The target is a PadR family transcriptional regulator from the Terrabacteria group.

Target sequence: MAKRKVSNMLALAVLSLLTERPMHPYEISSVMQMRQLSTVIKLNNSSLYSVMEALQREELIVPVETQREGRYPERTIYATTDAGRRELFDWLRMLLRKPVTEYTQFAAGLAFLSHLPPAEVTTLLEEQARYVREEISSIRAIIEKADHLGVDRLFLIEDRYSLTLLEARLTFVQQLIQEINDGTLTEMRDEQRIWKVTRPELASLGSDLEKGHDKTDDNPIRNDATSSR

Starting nanobody, numbered sequentially: QVQLQESGGGLVQAGGSLRLSCAASGNSSFFLLMGWYRQAPGKERELVAGIYWNGGTKYADSVKGRFTISRDNAKNTVYLQMNSLKPEDTAVYYCAVIFYWSFRGRGLSDYWGQGTQVTVSS

The two are predicted to dock like this:
């Protein structure tokens, strides 16, 4: 796969906005703040101007009018070029055709959850489920209101996708909690407070090599011979 | 924030015409849909005509060919030209602006005018 000359996701947003209509950088910044792209794209004046400078250097955007009143540099209006529009369309085709691996923080939490006791894991996952239910309810309400207001279904696709992912997450989290609670996920010990796989009990079948010499540490006079422990 | 002021309603005979205006104050450059809804007594409010940010228009089936929505970007004003009016068009007409940014189910905001009465007599 050929690498893009300007590959920052902020550049995709800038190309999209300027293809809809020419804009002043201040307008672009305002729209970007409203879309809350902060988790993936650092949106600040330095980042926006840096991306726009790169796009202009690659001749993907061009200044088309400079506001003369006040002679403020930030009043220059930009538009996409033919090359800029072709780049936008090609980029969108790639994003829609070929999946890219995406990593979520929740998936990382799942990968390492065994560092916490099973009971704590289920408590935390129950909190996760509550947050997810709230978000599902919020998105459903927004979709229903938009539909009632006659907003075209085309503009609801991203929200429907997000809702689908959240519903799947809720289903998974609820199933995982059930598997921990009913013991079907994995073997546990000490009244299900310890994952046996990560902290096994020591075998006590006579003379293991690790027990070869019960010196001062492990040999209390205490009765290992008695039946009841 | 957006404030909307409607004007142009009134009483007209069937077959007549009216032009509604809706002046928006505030930043309307980021709206999704701006337009007109109507509510007749005992009925639910319905979309009559709307204009999207890119200039695309949408009309209720009952008004197609008779009503025309337009926008004057310089004045931040949306107009509804209503021709060939029928008694069934009698309602309170509301101007609305819809902001909808569908990232993670956020950003739906709707702003409404106070309404203007349109009455079509037979």
């Amino acid at each position: 796969m050929a690498k893009r000359k300007v590959s920052n996701m902020l550049a995709l947003a800038v190309l999209s906005l300027l293809t809809e209509r020419p804009m002043h950088p201040y307008e672009i910044s305002s729209v970007m703040q409203m879309r809350q792209l902060s988790t993936v794209i650092k949106l600040n004046n330095s980042s926006l101007y840096s991306v726009m400078e790169a796009l202009q250097r690659e001749e993907l955007i061009v200044p088309v009018e400079t506001q003369r009143e006040g002679r403020y540099p930030e009043r220059t209006i930009y538009a996409t070029t033919d090359a800029g529009r072709r780049e936008l369309f090609d980029w969108l085709r790639m994003l829609l055709r070929k999946p890219v691996t995406e990593y979520t923080q929740f998936a990382a939490g799942l990968a390492f959850l065994s560092h916490l006791p099973p009971a704590e894991v289920t408590t935390l996952l129950e909190e996760q489920a509550r947050y997810v239910r709230e978000e599902i309810s919020s998105i459903r309400a927004i979709i229903e209101k938009a539909d009632h207001l006659g907003v075209d279904r085309l503009f609801l696709i991203e929200d429907r996708y997000s809702l689908t992912l959240l519903e799947a997450r809720l289903t998974f989290v609820q199933q995982l909690i059930q598997e921990i609670n009913d013991g079907t996920l994995t073997e546990m010990r000490d009244e299900q407070r310890i994952w046996k796989v990560t902290r096994p009990e020591l075998a006590s079948l006579g003379s293991d090599l690790e027990k070869g010499h019960d010196k001062t540490d492990d040999n209390p006079i205490r009765n290992d011979a008695t039946s009841s422990r | 924030q957006v404030q909307l002021q409607e004007s142009g309603g009134g009483l007209v005979q069937a077959g007549g015409s009216l032009r509604l205006s809706c002046a928006a104050s505030g930043n309307s450059s980021f709206f999704l849909l701006m337009g007109w809804y109507r509510q007749a007594p005992g009925k639910e409010r319905e979309l009559v005509a709307g204009i999207y940010w890119n200039g695309g228009t949408k009309y209720a089936d009952s008004v197609k060919g008779r009503f025309t929505i337009s926008r004057d970007n310089a004045k931040n004003t949306v107009y509804l030209q209503m021709n060939s009016l029928k008694p069934e068009d009698t309602a309170v007409y509301y101007c609305a602006v819809i902001f909808y940014w569908s990232f993670r189910g956020r950003g739906l905001s709707d702003y409404w005018g106070q309404g203007t009465q349109v009455t079509v007599s037979s």

All structures and binding outcomes here come from computed predictions, not measurements.

## Design 1: Leu32 and Trp53

The binder's Leu32 rests against target Val151 and Phe155, while its Trp53 meets Phe155 and hydrogen-bonds to target Glu20. With tyrosine in place of Leu32 and leucine in place of Trp53, engagement is predicted to suffer. The binder shifts: Tyr32 bonds to target Glu20 and Arg35, but Leu53 finds no lasting partner. Both positions leave Phe155, which may outweigh the new bonds.

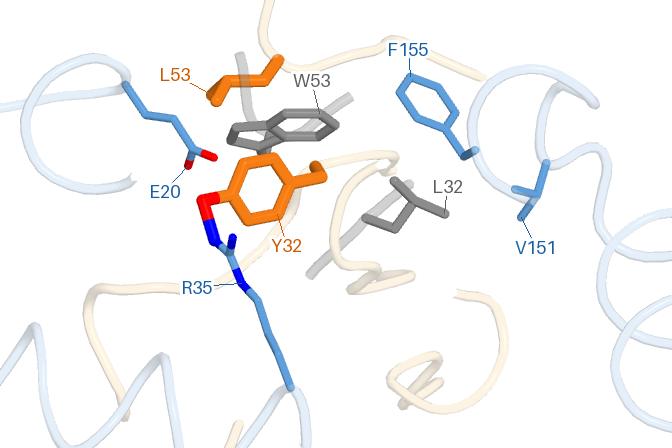
Tyrosine and leucine (orange) replace Leu32 and Trp53 (gray) near target Glu20, Arg35, Val151 and Phe155 (blue). Each close-up shows one of several predicted models, with close polar atoms joined by dashes; the text follows the consensus of the predictions, so the two can differ.

## Design 2: Tyr52 and Tyr100

Both binder tyrosines contact target Phe155, and Tyr100 also meets Ile142, Ala146 and Leu156 and hydrogen-bonds to Asp159. Against the start, serine in place of Tyr52 with phenylalanine in place of Tyr100 sharply lowers predicted affinity. Neither keeps its predecessor's contacts. Serine is probably too short, and phenylalanine lacks the hydroxyl for bonding to aspartate.

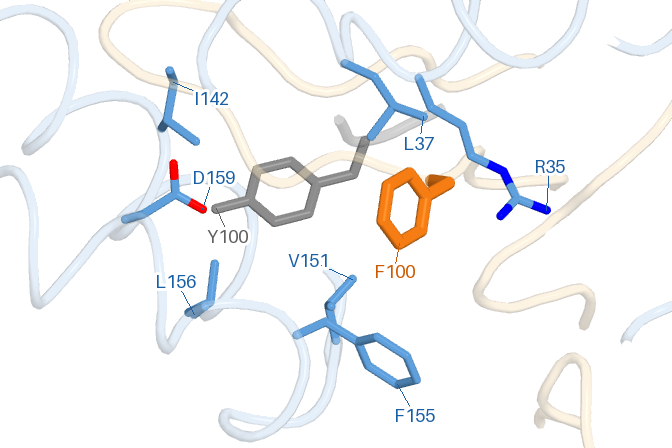
Phenylalanine replaces Tyr100, with target Arg35, Ile142, Phe155 and Asp159 shown.

## Design 3: Phe30 and Tyr52

The binder's Phe30, in CDR1, lies against target Val31 and Met34, and its Tyr52 against Phe155. For leucine in place of each, the computed outcome relative to the start is a loss. In a shifted pose, Leu30 reaches target Glu20, Met23, Val31 and Arg35, but Leu52 holds nothing steadily. The missing ring at 52 may be the cost.

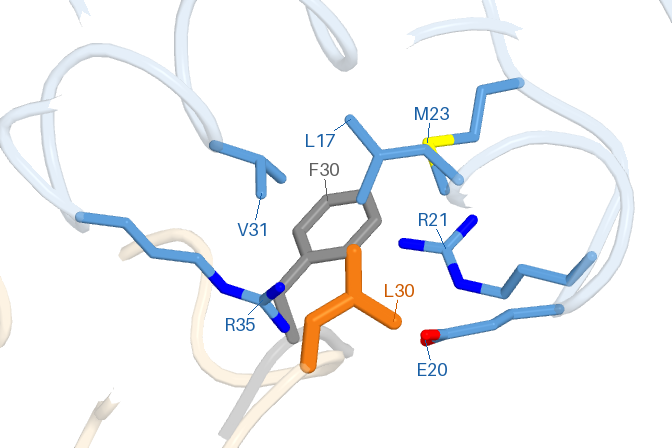
Leucine replaces Phe30 near target Glu20, Met23, Val31 and Arg35, with the old binder overlaid on the new pose.

## Design 4: Tyr52 and Arg106

The binder's Tyr52 covers target Phe155, while its Arg106 only grazes Gln36 and Ile142. If the starting binder takes glutamine in place of Tyr52 and aspartate in place of Arg106, weaker engagement is expected. The pose moves, and both new residues make only faint contact. A flexible amide seems a poor substitute for an aromatic face.

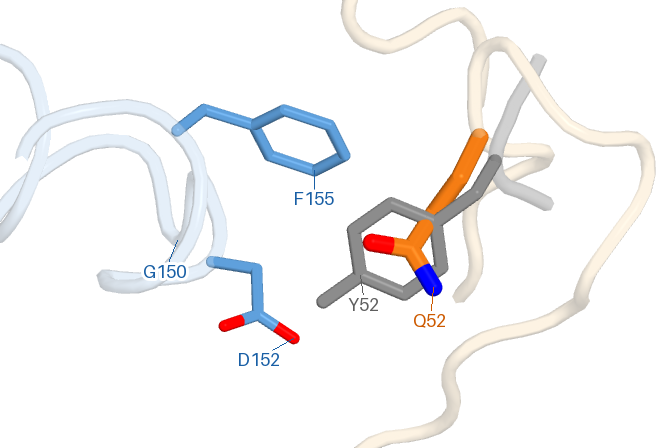
Glutamine replaces Tyr52 near target Gly150, Asp152 and Phe155.

## Design 5: Leu32, Ser102 and Gly105

The binder's Leu32 meets target Val151 and Phe155, its Ser102 hydrogen-bonds to Glu158, and its Gly105 skims the surface around Ile139. Valine in place of Leu32, leucine in place of Ser102 and proline in place of Gly105 lower modelled affinity from the start. Val32 keeps only Phe155, Leu102 loses the hydrogen bond, and Pro105 meets target Gln36. Lost contacts or a stiffer loop could be responsible.

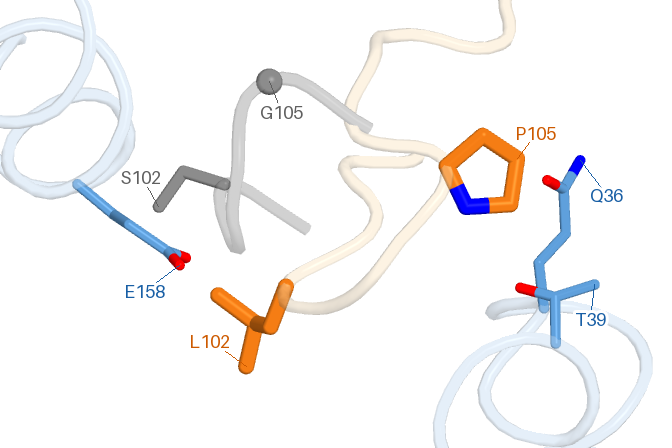
Leucine and proline replace Ser102 and Gly105 near target Gln36, Thr39 and Glu158, with the old binder overlaid.

## Design 6: Trp53 and Tyr100

The binder's Trp53 touches target Glu20 and Phe155, and its Tyr100 spans hydrophobic residues and Asp159. For tyrosine in place of Trp53 and lysine in place of Tyr100, the predicted outcome is a gain over the start, and both swaps carry forward. The pose shifts, with Tyr53 against target Glu20, Arg35 and Phe155. Lys100 forms salt bridges with target Glu158 and Asp159 and bonds to the Phe155 backbone. Matching this acidic patch with a positive charge plausibly helps, though neither swap is tested alone.

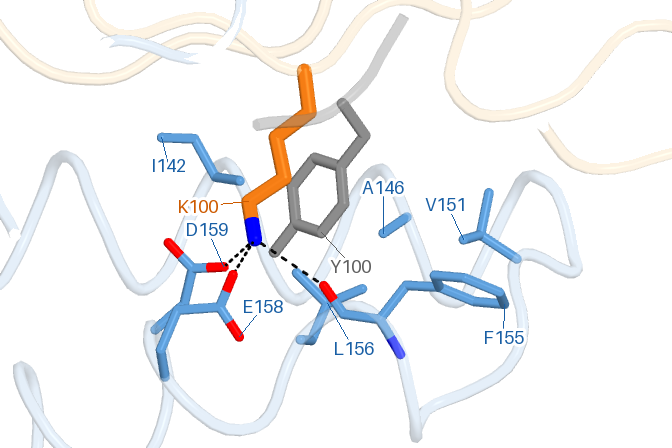
Lysine replaces Tyr100 near target Phe155, Glu158 and Asp159.

## Design 7: Tyr52 and Phe103

The binder's Tyr52 now bonds to the target's Asp152 backbone besides touching Phe155; its Phe103 has no stable partner. With isoleucine in place of Tyr52 and leucine in place of Phe103, engagement is expected to fall below the best design so far. Ile52 only brushes those residues, and Leu103 stays free. Tyrosine's combined ring and hydroxyl appear hard to replace.

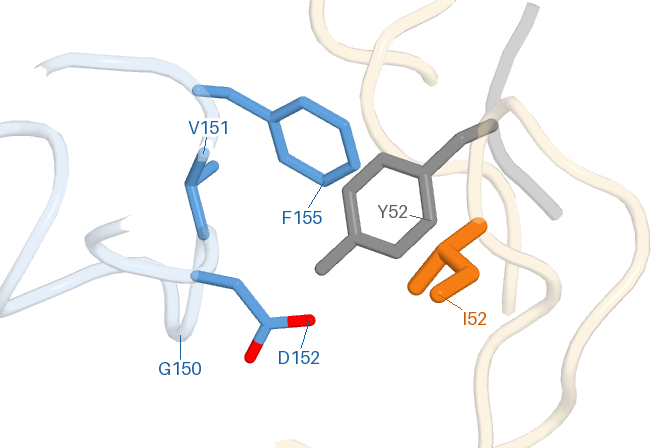
Isoleucine replaces Tyr52 near target Asp152 and Phe155.

## Design 8: Phe30 and Phe103

The binder's Phe30 contacts target Ser30, Val31 and Met34, while its Phe103 remains unengaged. Glycine in place of Phe30 with tyrosine in place of Phe103 raises predicted affinity over design 6, and both are kept. Gly30 makes slight contact, Tyr103 nothing lasting, and binder Asn27 gains target Met34. These contacts do not readily explain the gain.

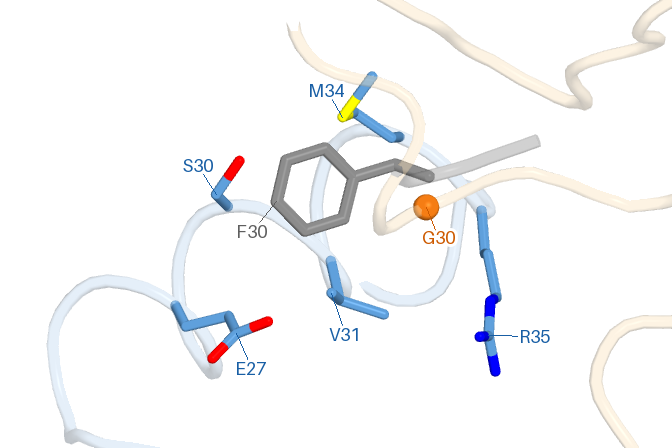
Glycine replaces Phe30 near target Ser30, Val31, Met34 and Arg35.

## Design 9: Trp101 and Arg104

In the binder's CDR3, Trp101 leans on target Met34 and bonds through its backbone to Gln36; binder Arg104 lacks a regular partner. For arginine in place of Trp101 and tyrosine in place of Arg104, the modelled outcome against design 8 is a loss. Arg101 retains only the backbone bond, Tyr104 stays unengaged, and binder Arg106 loses its links to target Asp159 and Ser162. Removing tryptophan's broad nonpolar surface may unsettle the loop.

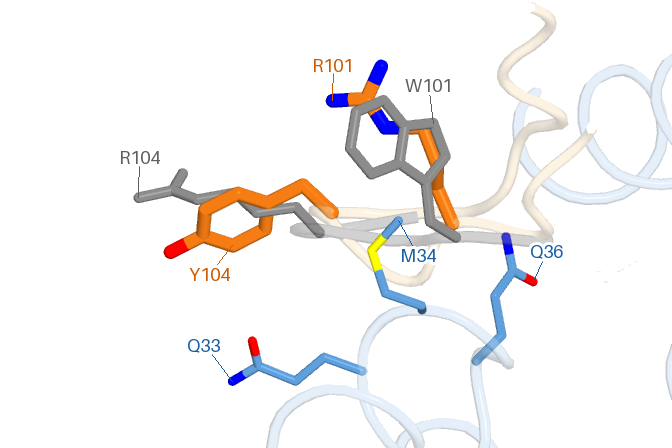
Arginine and tyrosine replace Trp101 and Arg104, with target Gln33, Met34 and Gln36 shown.

## Design 10: Ile98, Arg104 and Leu108

The binder's Ile98 touches target Leu149, its Leu108 meets Lys145 and Ala146, and its Arg104 is free. With leucine in place of Ile98, tyrosine in place of Arg104 and glutamine in place of Leu108, engagement is predicted to improve, giving a new best design so far. Leu98 keeps Leu149, Tyr104 grazes target Glu135, and Gln108 lets go. Binder Trp101 now lies against target Ile142, Lys145 and Ala146, perhaps using helical surface that Leu108 vacates.

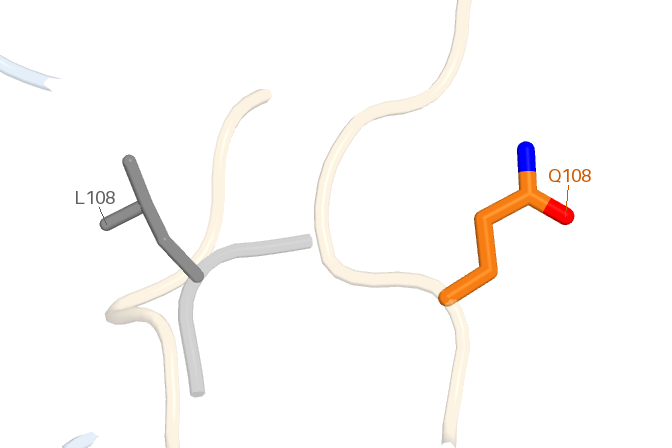
Glutamine replaces Leu108, with the old binder overlaid and no target residue close enough to draw.

## Design 11: Ser102 and Asp110

The binder's Ser102 brushes target Gln36 and Ile142, and its Asp110 forms a salt bridge with Lys145. Against design 10, glycine in place of Ser102 with glutamine in place of Asp110 greatly lowers computed affinity. Both make only marginal contact. Neutral glutamine cannot keep the salt bridge, a likely cost, and glycine may loosen the loop.

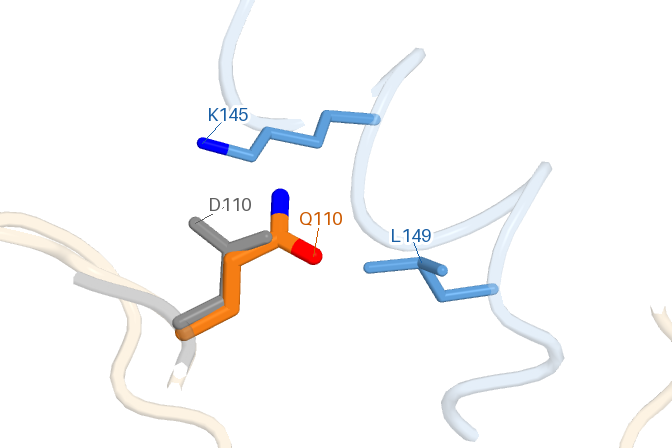
Glutamine replaces Asp110 near target Lys145 and Leu149.

## Design 12: Ser29 and Phe99

The binder's Ser29 touches target Glu27, and its Phe99 touches Met34. For lysine in place of Ser29 and isoleucine in place of Phe99, the predicted outcome against design 10 is a large loss. Both contacts persist, and Lys29 even adds a salt bridge to Glu27. Binder Lys100 loses its bond to the target's Phe155 backbone, but the size of the drop remains unexplained.

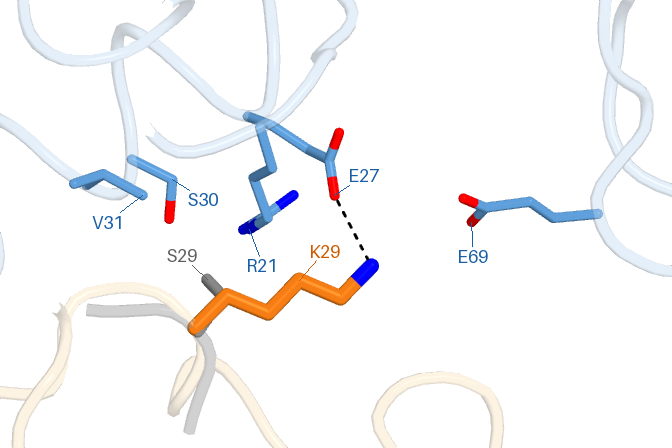
Lysine replaces Ser29 near target Arg21, Glu27 and Ser30.

## Design 13: Lys100 and Tyr103

The binder's Lys100 holds target Glu158, Asp159 and the Phe155 backbone, while its Tyr103 now meets Ile139 and Ile142. If design 10 takes histidine in place of Lys100 and phenylalanine in place of Tyr103, engagement is expected to be severely impaired. Phe103 broadens its contacts, but His100 retains only those with target Arg35 and Gln36. Shorter and mostly neutral, histidine probably cannot satisfy the acidic patch.

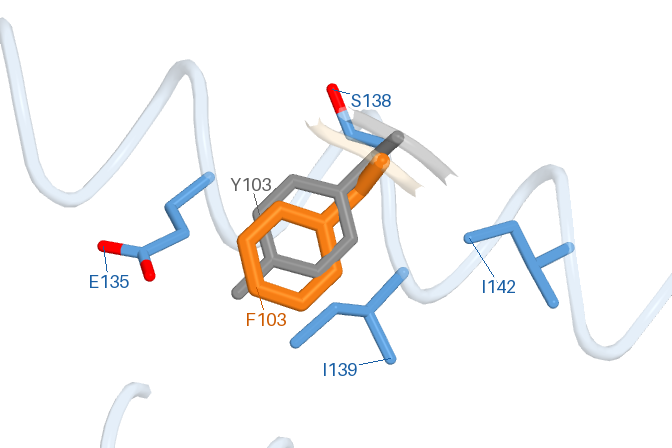
Phenylalanine replaces Tyr103 near target Glu135, Ser138, Ile139 and Ile142.

## Design 14: Phe31 and Tyr103

The binder's Phe31 skims target Arg35, and its Tyr103 rests on Ile139 and Ile142. Tyrosine in place of Phe31 with isoleucine in place of Tyr103 keeps predicted affinity about level with design 10, and neither is adopted. Tyr31 bonds through its backbone to Arg35. Ile103 covers target Ile142, Lys145, Ala146 and Leu149, while binder Trp101 loses Ile142, so gains and losses may cancel.

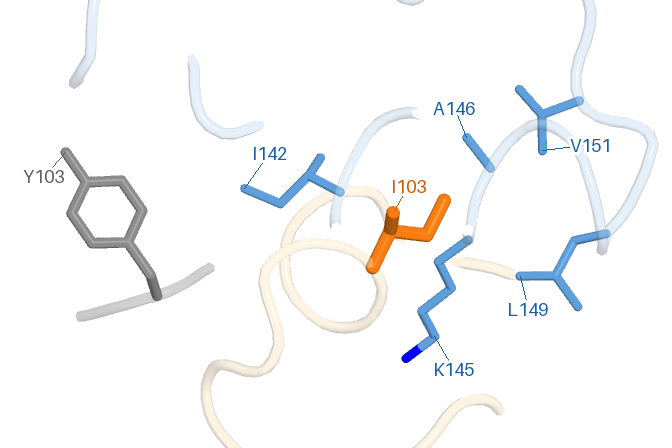
Isoleucine replaces Tyr103 near target Ile142, Lys145, Ala146 and Leu149, with the old binder overlaid.

## What the predictions favor

Design 10 is the best overall, with far better predicted binding than the start: QVQLQESGGGLVQAGGSLRLSCAASGNSSGFLLMGWYRQAPGKERELVAGIYYNGGTKYADSVKGRFTISRDNAKNTVYLQMNSLKPEDTAVYYCAVLFKWSYYGRGQSDYWGQGTQVTVSS

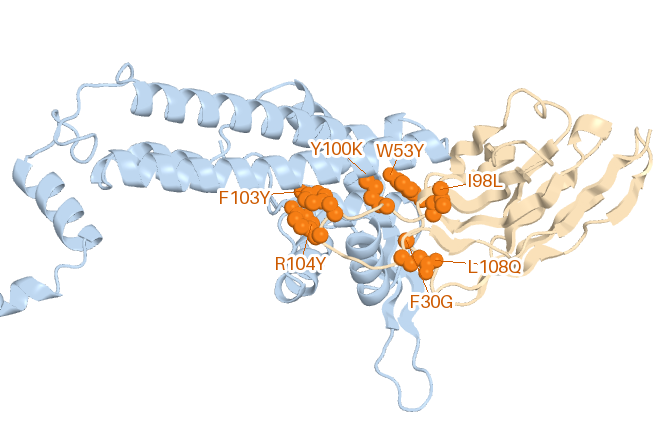
The final complex shows the target in pale blue, the binder in pale orange and the changed side chains as orange spheres.

The predictions favor complementary charges in the binder's CDR3: lysine at 100 for target Glu158 and Asp159, and aspartate at 110 for target Lys145. They also favor nonpolar cover, with binder Trp101 along the target's Ile142 to Val151 stretch, and binder Tyr37, Leu98 and Trp112 around target Leu149. The binder's Leu32, Tyr52 and Tyr53 surround target Phe155, and its Phe99 meets Met34. Binder position 30 needs no bulk, and 103 appears to accept tyrosine or isoleucine.

Because swaps always come in groups, individual roles remain inferences. Still, the predictions argue against neutralizing binder position 100 or 110, removing the rings at 52, 53, 99 or 101, or trading established packing for a new polar contact.